Q: The target is the phosphate-specific transport system accessory protein PhoU: MDRHFDEELQKVKKHLLEMAVMVEEEITKALEALKKRNDRMAAEVEKIDHEVDKYEIAIEDQCIELIARHQPVGTDLRFLVGVIKMNNDLERMGDHAVNIADQVGYILKQVRHKPVANIWAMAKEVKAMLRDSVESFVNNDPDRAQRVCERDSTVDRMRDETIRILLTHMLEEPEQVGSAISYVLVAKNLERIADLSTNICEDVIYITEARVIKHHAEEEKS

The starting minibinder is: MDPKDEERLKKLKKEADGDPEELLEKLADWYENVDEKSKDEFAKYLKEKIKEEKKENPDLKKLFQ

Computed backbone of the complex, before any changes:
Amino acid sequence: MDRHFDEELQKVKKHLLEMAVMVEEEITKALEALKKRNDRMAAEVEKIDHEVDKYEIAIEDQCIELIARHQPVGTDLRFLVGVIKMNNDLERMGDHAVNIADQVGYILKQVRHKPVANIWAMAKEVKAMLRDSVESFVNNDPDRAQRVCERDSTVDRMRDETIRILLTHMLEEPEQVGSAISYVLVAKNLERIADLSTNICEDVIYITEARVIKHHAEEEKS
Amino acid sequence: MDPKDEERLKKLKKEADGDPEELLEKLADWYENVDEKSKDEFAKYLKEKIKEEKKENPDLKKLFQ
């Protein structure tokens, strides 16, 4: 095994983990801006997202260079192709965090809405799914990936409950209509981040299943 | 009020097939793609519709159906 190539793979893994931390920070900062009613904090989310965009470009370039220079095969090639896919998913999660921050900015200009505690619980679950999805990829851990996919139904239920609460709030207090609709969008963007986390985990499982399926198919062709 | 807002609500109500929660999700999807002025105008419209319906019909499901 080429030691230099392995060192470069470890650098890619490190950059992916750093990118994931930045996306988690975007989510945290957007929701803390709402909790503290600090619109400057919401505006800072876009600055973090610009760094996420830079990481995406750098990681993709690094993967392409490694493929061109080392011409990896089998598991190593699958890993680098998977990095490029996950890289795009992480950037999309960053975009959703920016969307959350934009909605928070709008909410803070409206009449103060009743507390929506479900948003905090939902964000906690989504950040855990994000963290576990990236860890499952970096460590080639399909069992962890499977558990993340199973948690998606919990996020779906939290979204549905949040929507029901918001519908009730706007009907009881029509002055809250504007912020209520934006809170629904916050919940939907959180769910989209959870969905992207399951995409990462499906890729981890697919890579493992592809090895199994390839072996099985060779036996049947005989 | 604004004919565009009324027509928008009517269209989304049809797509949501009378489900108030689904309608709210579709309104949120629309909110994602419009500027703050358009959000403010629609919120004002919907606020007035809810207030009118509460006076005549405490079951607001008709508003979203």
């Amino acid at each position: 095994m080429d030691r230099h190539f392995d060192e470069e793979l470890q650098k890619v893994k490190k950059h992916l983990l750093e990118m994931a931390v930045m996306v988690e920070e975007e989510i945290t900062k957007a929701l803390e801006a709402l909790k503290k009613r600090n619109d400057r904090m919401a505006a800072e989310v876009e600055k973090i997202d610009h760094e996420v965009d830079k990481y995406e470009i750098a990681i993709e370039d690094q993967c392409i260079e490694l493929i061109a220079r080392h011409q990896p095969v089998g598991t190593d090639l699958r890993f680098l192709v998977g990095v490029i896919k996950m890289n795009n998913d992480l950037e999309r999660m960053g975009d959703h965090a920016v969307n959350i921050a934009d909605q928070v900015g709008y909410i803070l200009k409206q009449v103060r809405h009743k507390p929506v505690a479900n948003i905090w619980a939902m964000a906690k679950e989504v950040k855990a799914m994000l963290r576990d999805s990236v860890e499952s990829f970096v460590n080639n851990d399909p069992d962890r990936a499977q558990r993340v996919c199973e948690r998606d139904s919990t996020v779906d239920r939290m979204r549905d409950e949040t929507i029901r609460i918001l519908l009730t709030h706007m009907l009881e207090e029509p002055e809250q209509v504007g912020s209520a609709i934006s809170y629904v969008l916050v919940a939907k963007n959180l769910e989209r981040i959870a969905d992207l986390s399951t995409n990462i985990c499906e890729d981890v499982i697919y890579i493992t299943e592809a090895r199994v399926i390839k072996h099985h198919a060779e036996e049947e062709k005989s | 009020m604004d004919p565009k807002d009324e027509e928008r609500l009517k269209k989304l109500k049809k797509e949501a097939d009378g489900d108030p929660e689904e309608l709210l999700e579709k309104l949120a999807d629309w909110y994602e793609n419009v500027d703050e002025k358009s959000k403010d105008e629609f919120a004002k419209y919907l606020k007035e519709k809810i207030k009118e319906e509460k006076k005549e019909n405490p079951d607001l499901k008709k508003l979203f159906q």

A: All structures and changes in binding discussed here are computed predictions, not laboratory measurements.

Q: The first trial makes A28->L and K51->G. In the binder's helix 2, A28 sits against target V184 and L185; in helix 3, K51 touches target P174 and forms a salt bridge with E175. What happens?

A: It ranks far worse, with no reliable pose. Leucine may overcrowd a snug spot, or glycine may weaken the helix while removing a salt bridge. The starting design remains the reference.

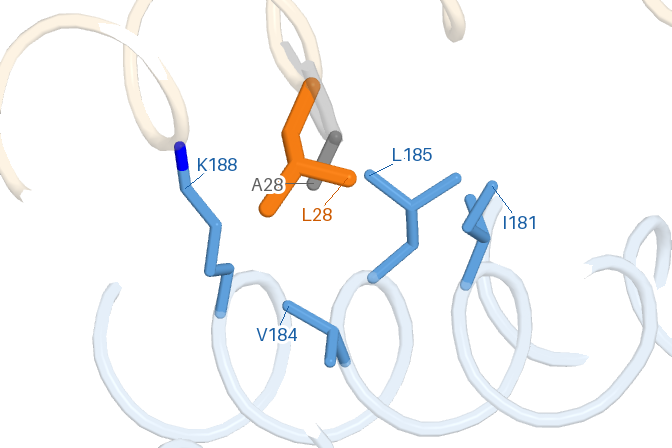
A28->L near target V184 and L185, with the old side chain gray, the new one orange and target residues blue. Only one of the repeated predictions is pictured each time, with dashes for its possible hydrogen bonds; the description keeps to bonds found in a majority of the models.

Q: What about L24->E, Y31->S and E36->D? L24 nestles among target L167, M170 and V184, Y31 meets target I181, and E36 touches target Y106 and pairs with K109.

A: This ranks far worse and cannot be placed confidently. Polar replacements at 24 and 31 probably suit that hydrophobic surface poorly.

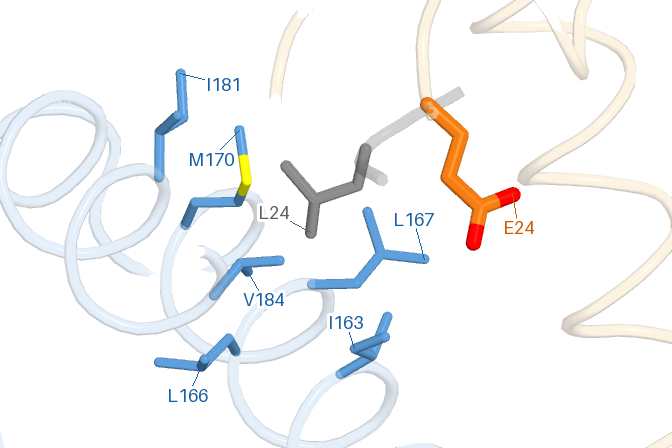
L24->E, overlaid on the reference pose, near target L167, M170 and V184.

Q: And L27->W, K39->I and K54->W? L27 grazes target I181, K39 lies against target Y106, and K54 hydrogen-bonds to the target backbone at L171 and E172.

A: The variant ranks worse. W27 and I39 both reach target I181 and L185, while W54 trades the hydrogen bonds for contact with target L167 and L171. Binder L24 and A28 lose target V184, so added bulk may unseat helix 2.

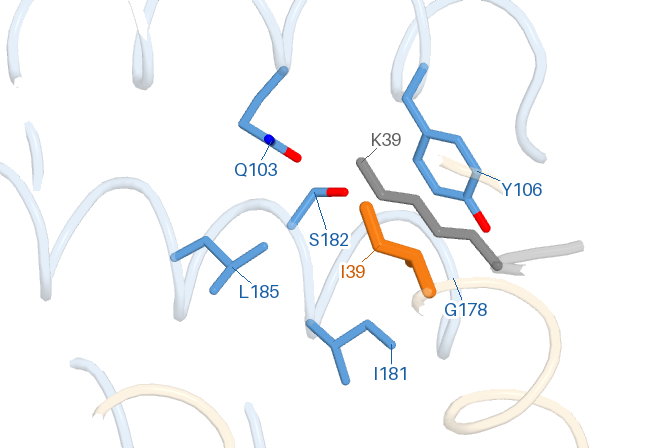
K39->I beside target Y106, I181 and L185.

Q: Next come E25->K, A28->S and E36->R. E25 and E36 pair with target R159 and K109 respectively, and A28 faces target V184 and L185.

A: Together they rank far worse, leaving the pose uncertain. Both charge reversals could turn attraction into repulsion.

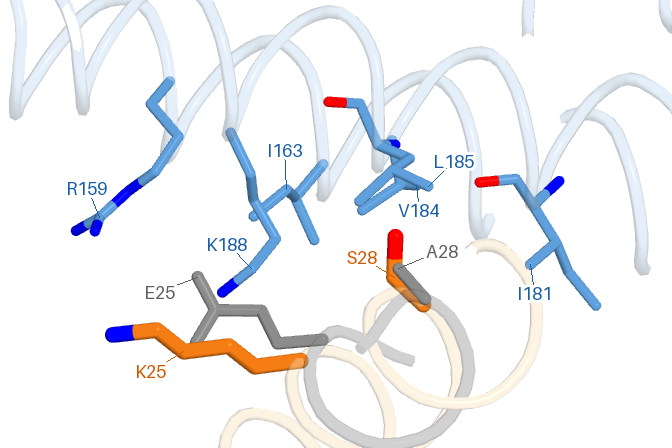
E25->K and A28->S, overlaid on the reference pose, near target R159, V184 and L185.

Q: How do K47->Q and L60->P fare? K47 touches target P174 and pairs with E175; L60, in a loop, meets target L171.

A: They rank better, and this becomes the reference. Q47 keeps both neighbours without the salt bridge, P60 still meets target L171, and binder K61 joins it. Proline may steady the loop, though neither edit is tested alone.

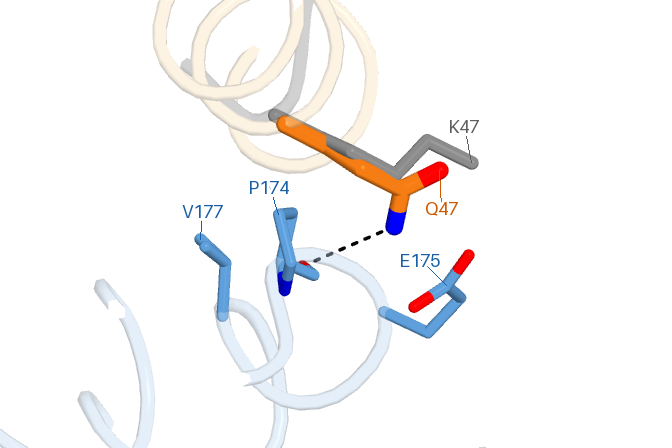
K47->Q beside target P174 and E175.

Q: What of E21->K, D29->E and E32->K in helix 2? E21 touches target I163 and R164, D29 pairs with target K188 and R192, and E32 contacts target N99, L185 and R192.

A: That design ranks far worse. E29 keeps both salt bridges. K21 pairs with target D160 but approaches positive R159, and K32 retains only target L185. Extra positive charge is probably unwelcome here.

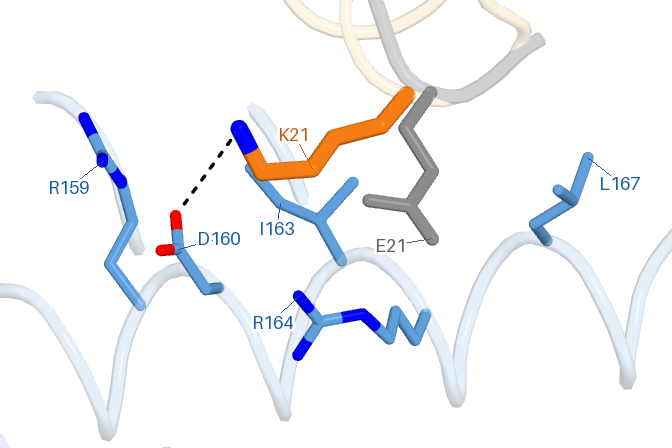
E21->K near target R159, D160 and I163.

Q: Then Q47->H and I50->R? Q47 touches target P174 and E175, and I50 rests on target L171 and P174.

A: The pair ranks far worse. H47 keeps its neighbours, while R50 hydrogen-bonds to the backbone of target L171 and binder K54 loses its own bond there. Arginine may disrupt a spot better filled by a compact hydrophobic residue.

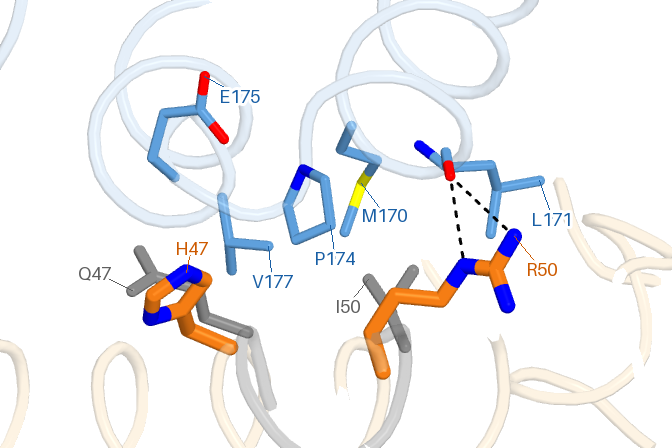
Q47->H and I50->R near target L171, P174 and E175.

Q: Consider Y31->E, E36->T and L46->I. Y31 now touches target Y106 and I181, E36 target Y106 and K109, and L46 target V177.

A: The result ranks far worse. I46 keeps its contact, but T36 lacks the salt bridge, and E31 only brushes target K188 and R192. Losing the aromatic ring may let helix 2 shift.

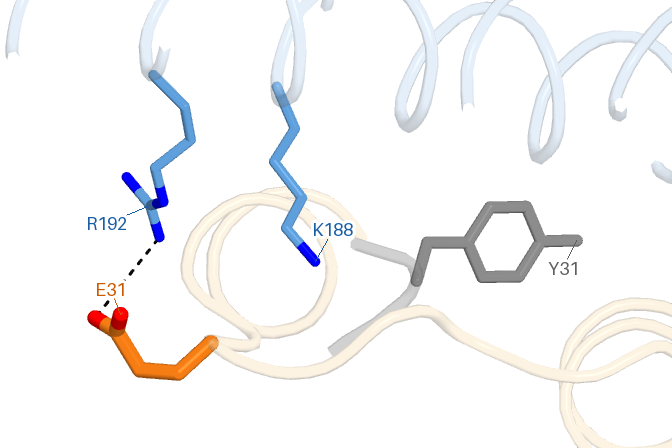
Y31->E near target K188 and R192, with the old binder overlaid on the new pose.

Q: What follows from D29->W, E32->R and L46->Y? Both acids pair with target R192, D29 also with K188, and L46 sits on target V177.

A: It ranks far worse, and no dependable pose emerges. Lost charge pairing and oversized side chains are both plausible causes.

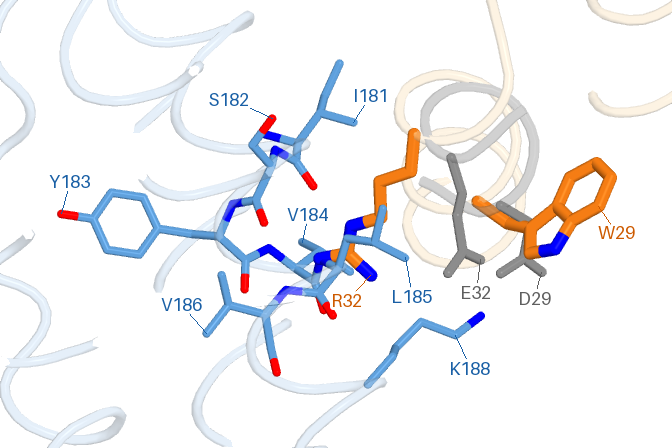
E32->R and D29->W, overlaid on the reference pose, near target L185 and K188.

Q: And K39->A, Q47->K and P60->L? K39 touches target Y106, Q47 target P174 and E175, and P60 target L171.

A: This ranks worse. K47 regains its salt bridge, but A39 makes no lasting contact and binder K61 leaves target L171. Since this is the starting design plus K39->A, undoing the earlier gain could explain the drop.

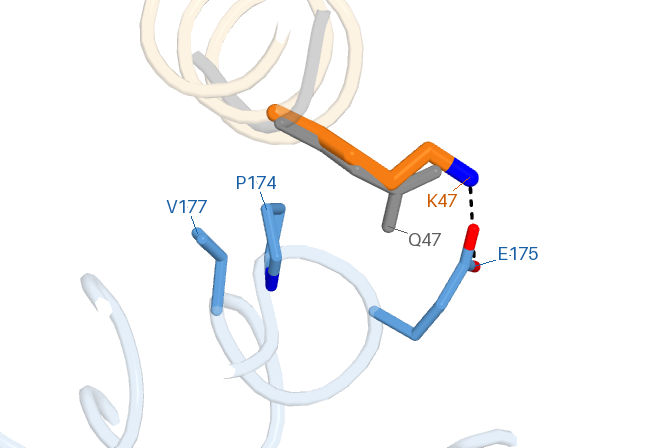
Q47->K beside target P174 and E175.

Q: How about L27->I, Y31->F and E32->D? L27 and Y31 share target I181, and Y31 also meets Y106. E32 touches target L185, hydrogen-bonds to N99 and pairs with R192.

A: The trio ranks better and is carried into the reference. I27 and F31 preserve the packing, while D32 keeps only target L185. Binder E25 gains a salt bridge to target K188, and D29 loses its bridge to R192. A subtly better fit is possible, but the contacts don't explain the gain.

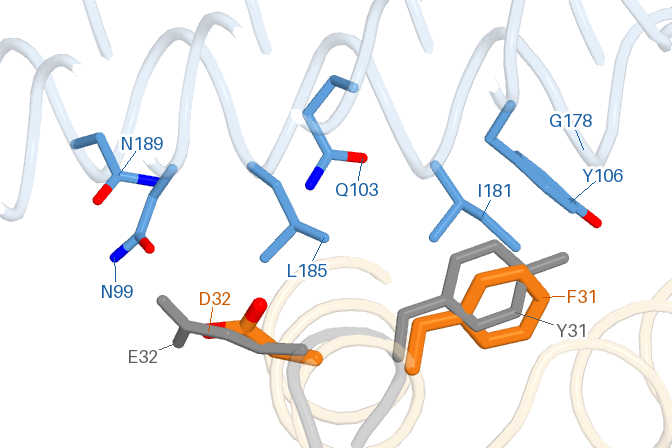
Y31->F and E32->D near target N99, Y106, I181 and L185.

Q: Next are D5->F, Q47->K and K51->L. D5, in helix 1, has no stable target contact; Q47 now touches target P174 and V177; K51 meets target P174 and E175.

A: It ranks about the same, so the reference stays. F5 makes no stable contact either, and L51 keeps target P174. K47 takes over the salt bridge to target E175, perhaps offsetting its loss at 51.

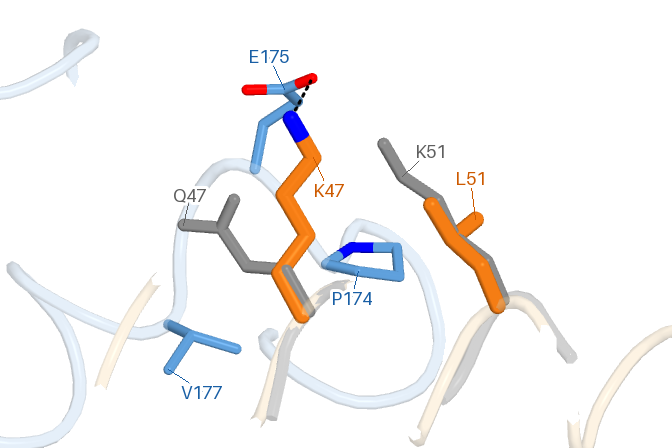
Q47->K and K51->L near target P174, E175 and V177.

Q: What about P20->L, L24->V and K61->Y? P20 skims target L167, L24 sits among target L167, M170 and V184, and K61 touches target L171.

A: These rank worse. L20 settles against target L167 and V24 keeps its partners, but Y61 loses contact, and binder F64 leaves target L167 and M170. Looser loop packing may be responsible.

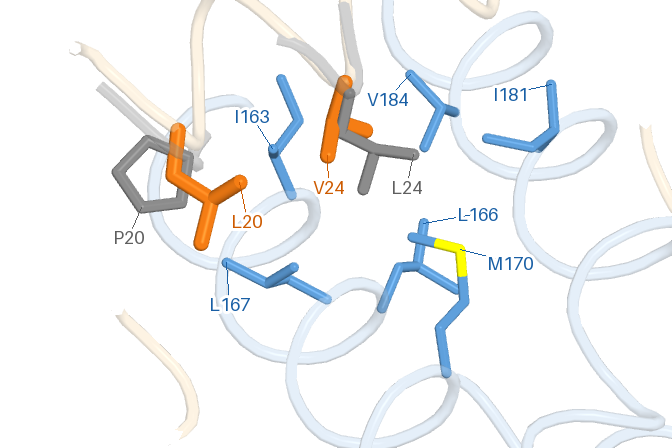
L24->V and P20->L near target L167, M170 and V184.

Q: And L24->K, F31->N and E36->K? L24 occupies that same patch, F31 lies against target Y106 and I181, and E36 pairs with target K109.

A: The design ranks far worse, without a trustworthy pose. It probably sacrifices hydrophobic packing while bringing like charges together.

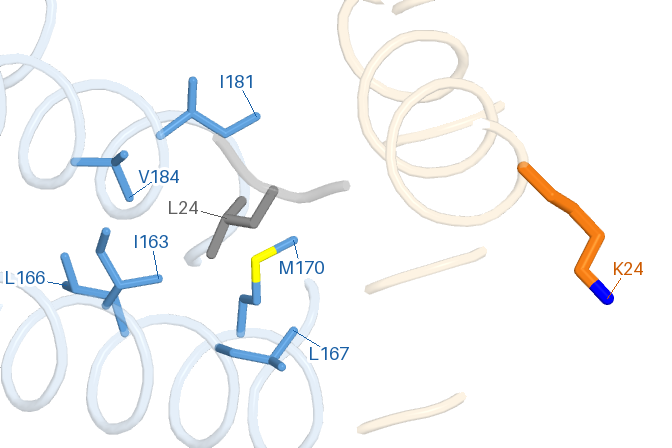
L24->K, overlaid on the reference pose, near target L167, M170 and V184.

Q: What do Q47->K and K51->L do without D5->F? Both old residues touch target P174, with Q47 also on V177 and K51 paired with E175.

A: The ranking is essentially unchanged, and the reference holds. The salt bridge again moves to K47, and the matching outcome suggests D5->F matters little.

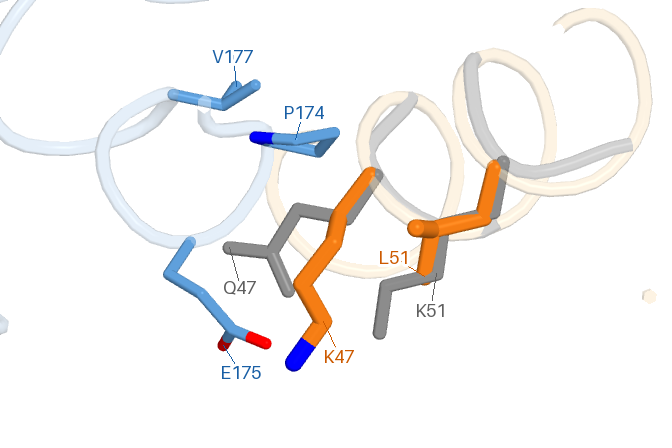
Q47->K and K51->L beside target P174, E175 and V177.

Q: Which design is best overall?

A: The one carrying L27->I, Y31->F, E32->D, K47->Q and L60->P. It ranks far better than the start and has a confidently predicted interface: MDPKDEERLKKLKKEADGDPEELLEKIADWFDNVDEKSKDEFAKYLQEKIKEEKKENPDPKKLFQ

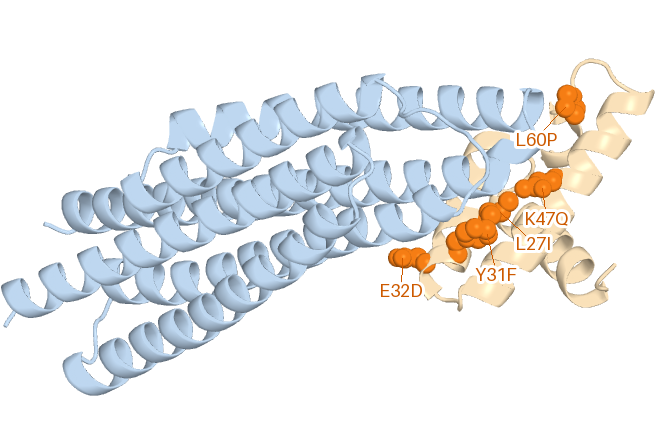
The final complex, with the target pale blue, the binder pale orange and changed side chains as orange spheres.

Q: What does this target want from a binder?

A: The predictions favor a hydrophobic face on helix 2: leucine at 24, isoleucine at 27, small alanine at 28 and an aromatic ring at 31, covering target L167, M170, I181, V184, L185 and Y106. Around it, they favor acids at 25, 29 and 36, facing target R159, K188 and K109.

Binder L46, I50, P60 and F64 extend the nonpolar packing over target L167 to V177, with K54 bonding to the backbone. A lysine at either 47 or 51 can serve target E175.

Because edits came in groups, individual preferences remain inferences. Still, the predictions argue against charge at 24 or 50, polar replacements for the ring at 31, bulk at 28, and positive residues in place of the interface acids.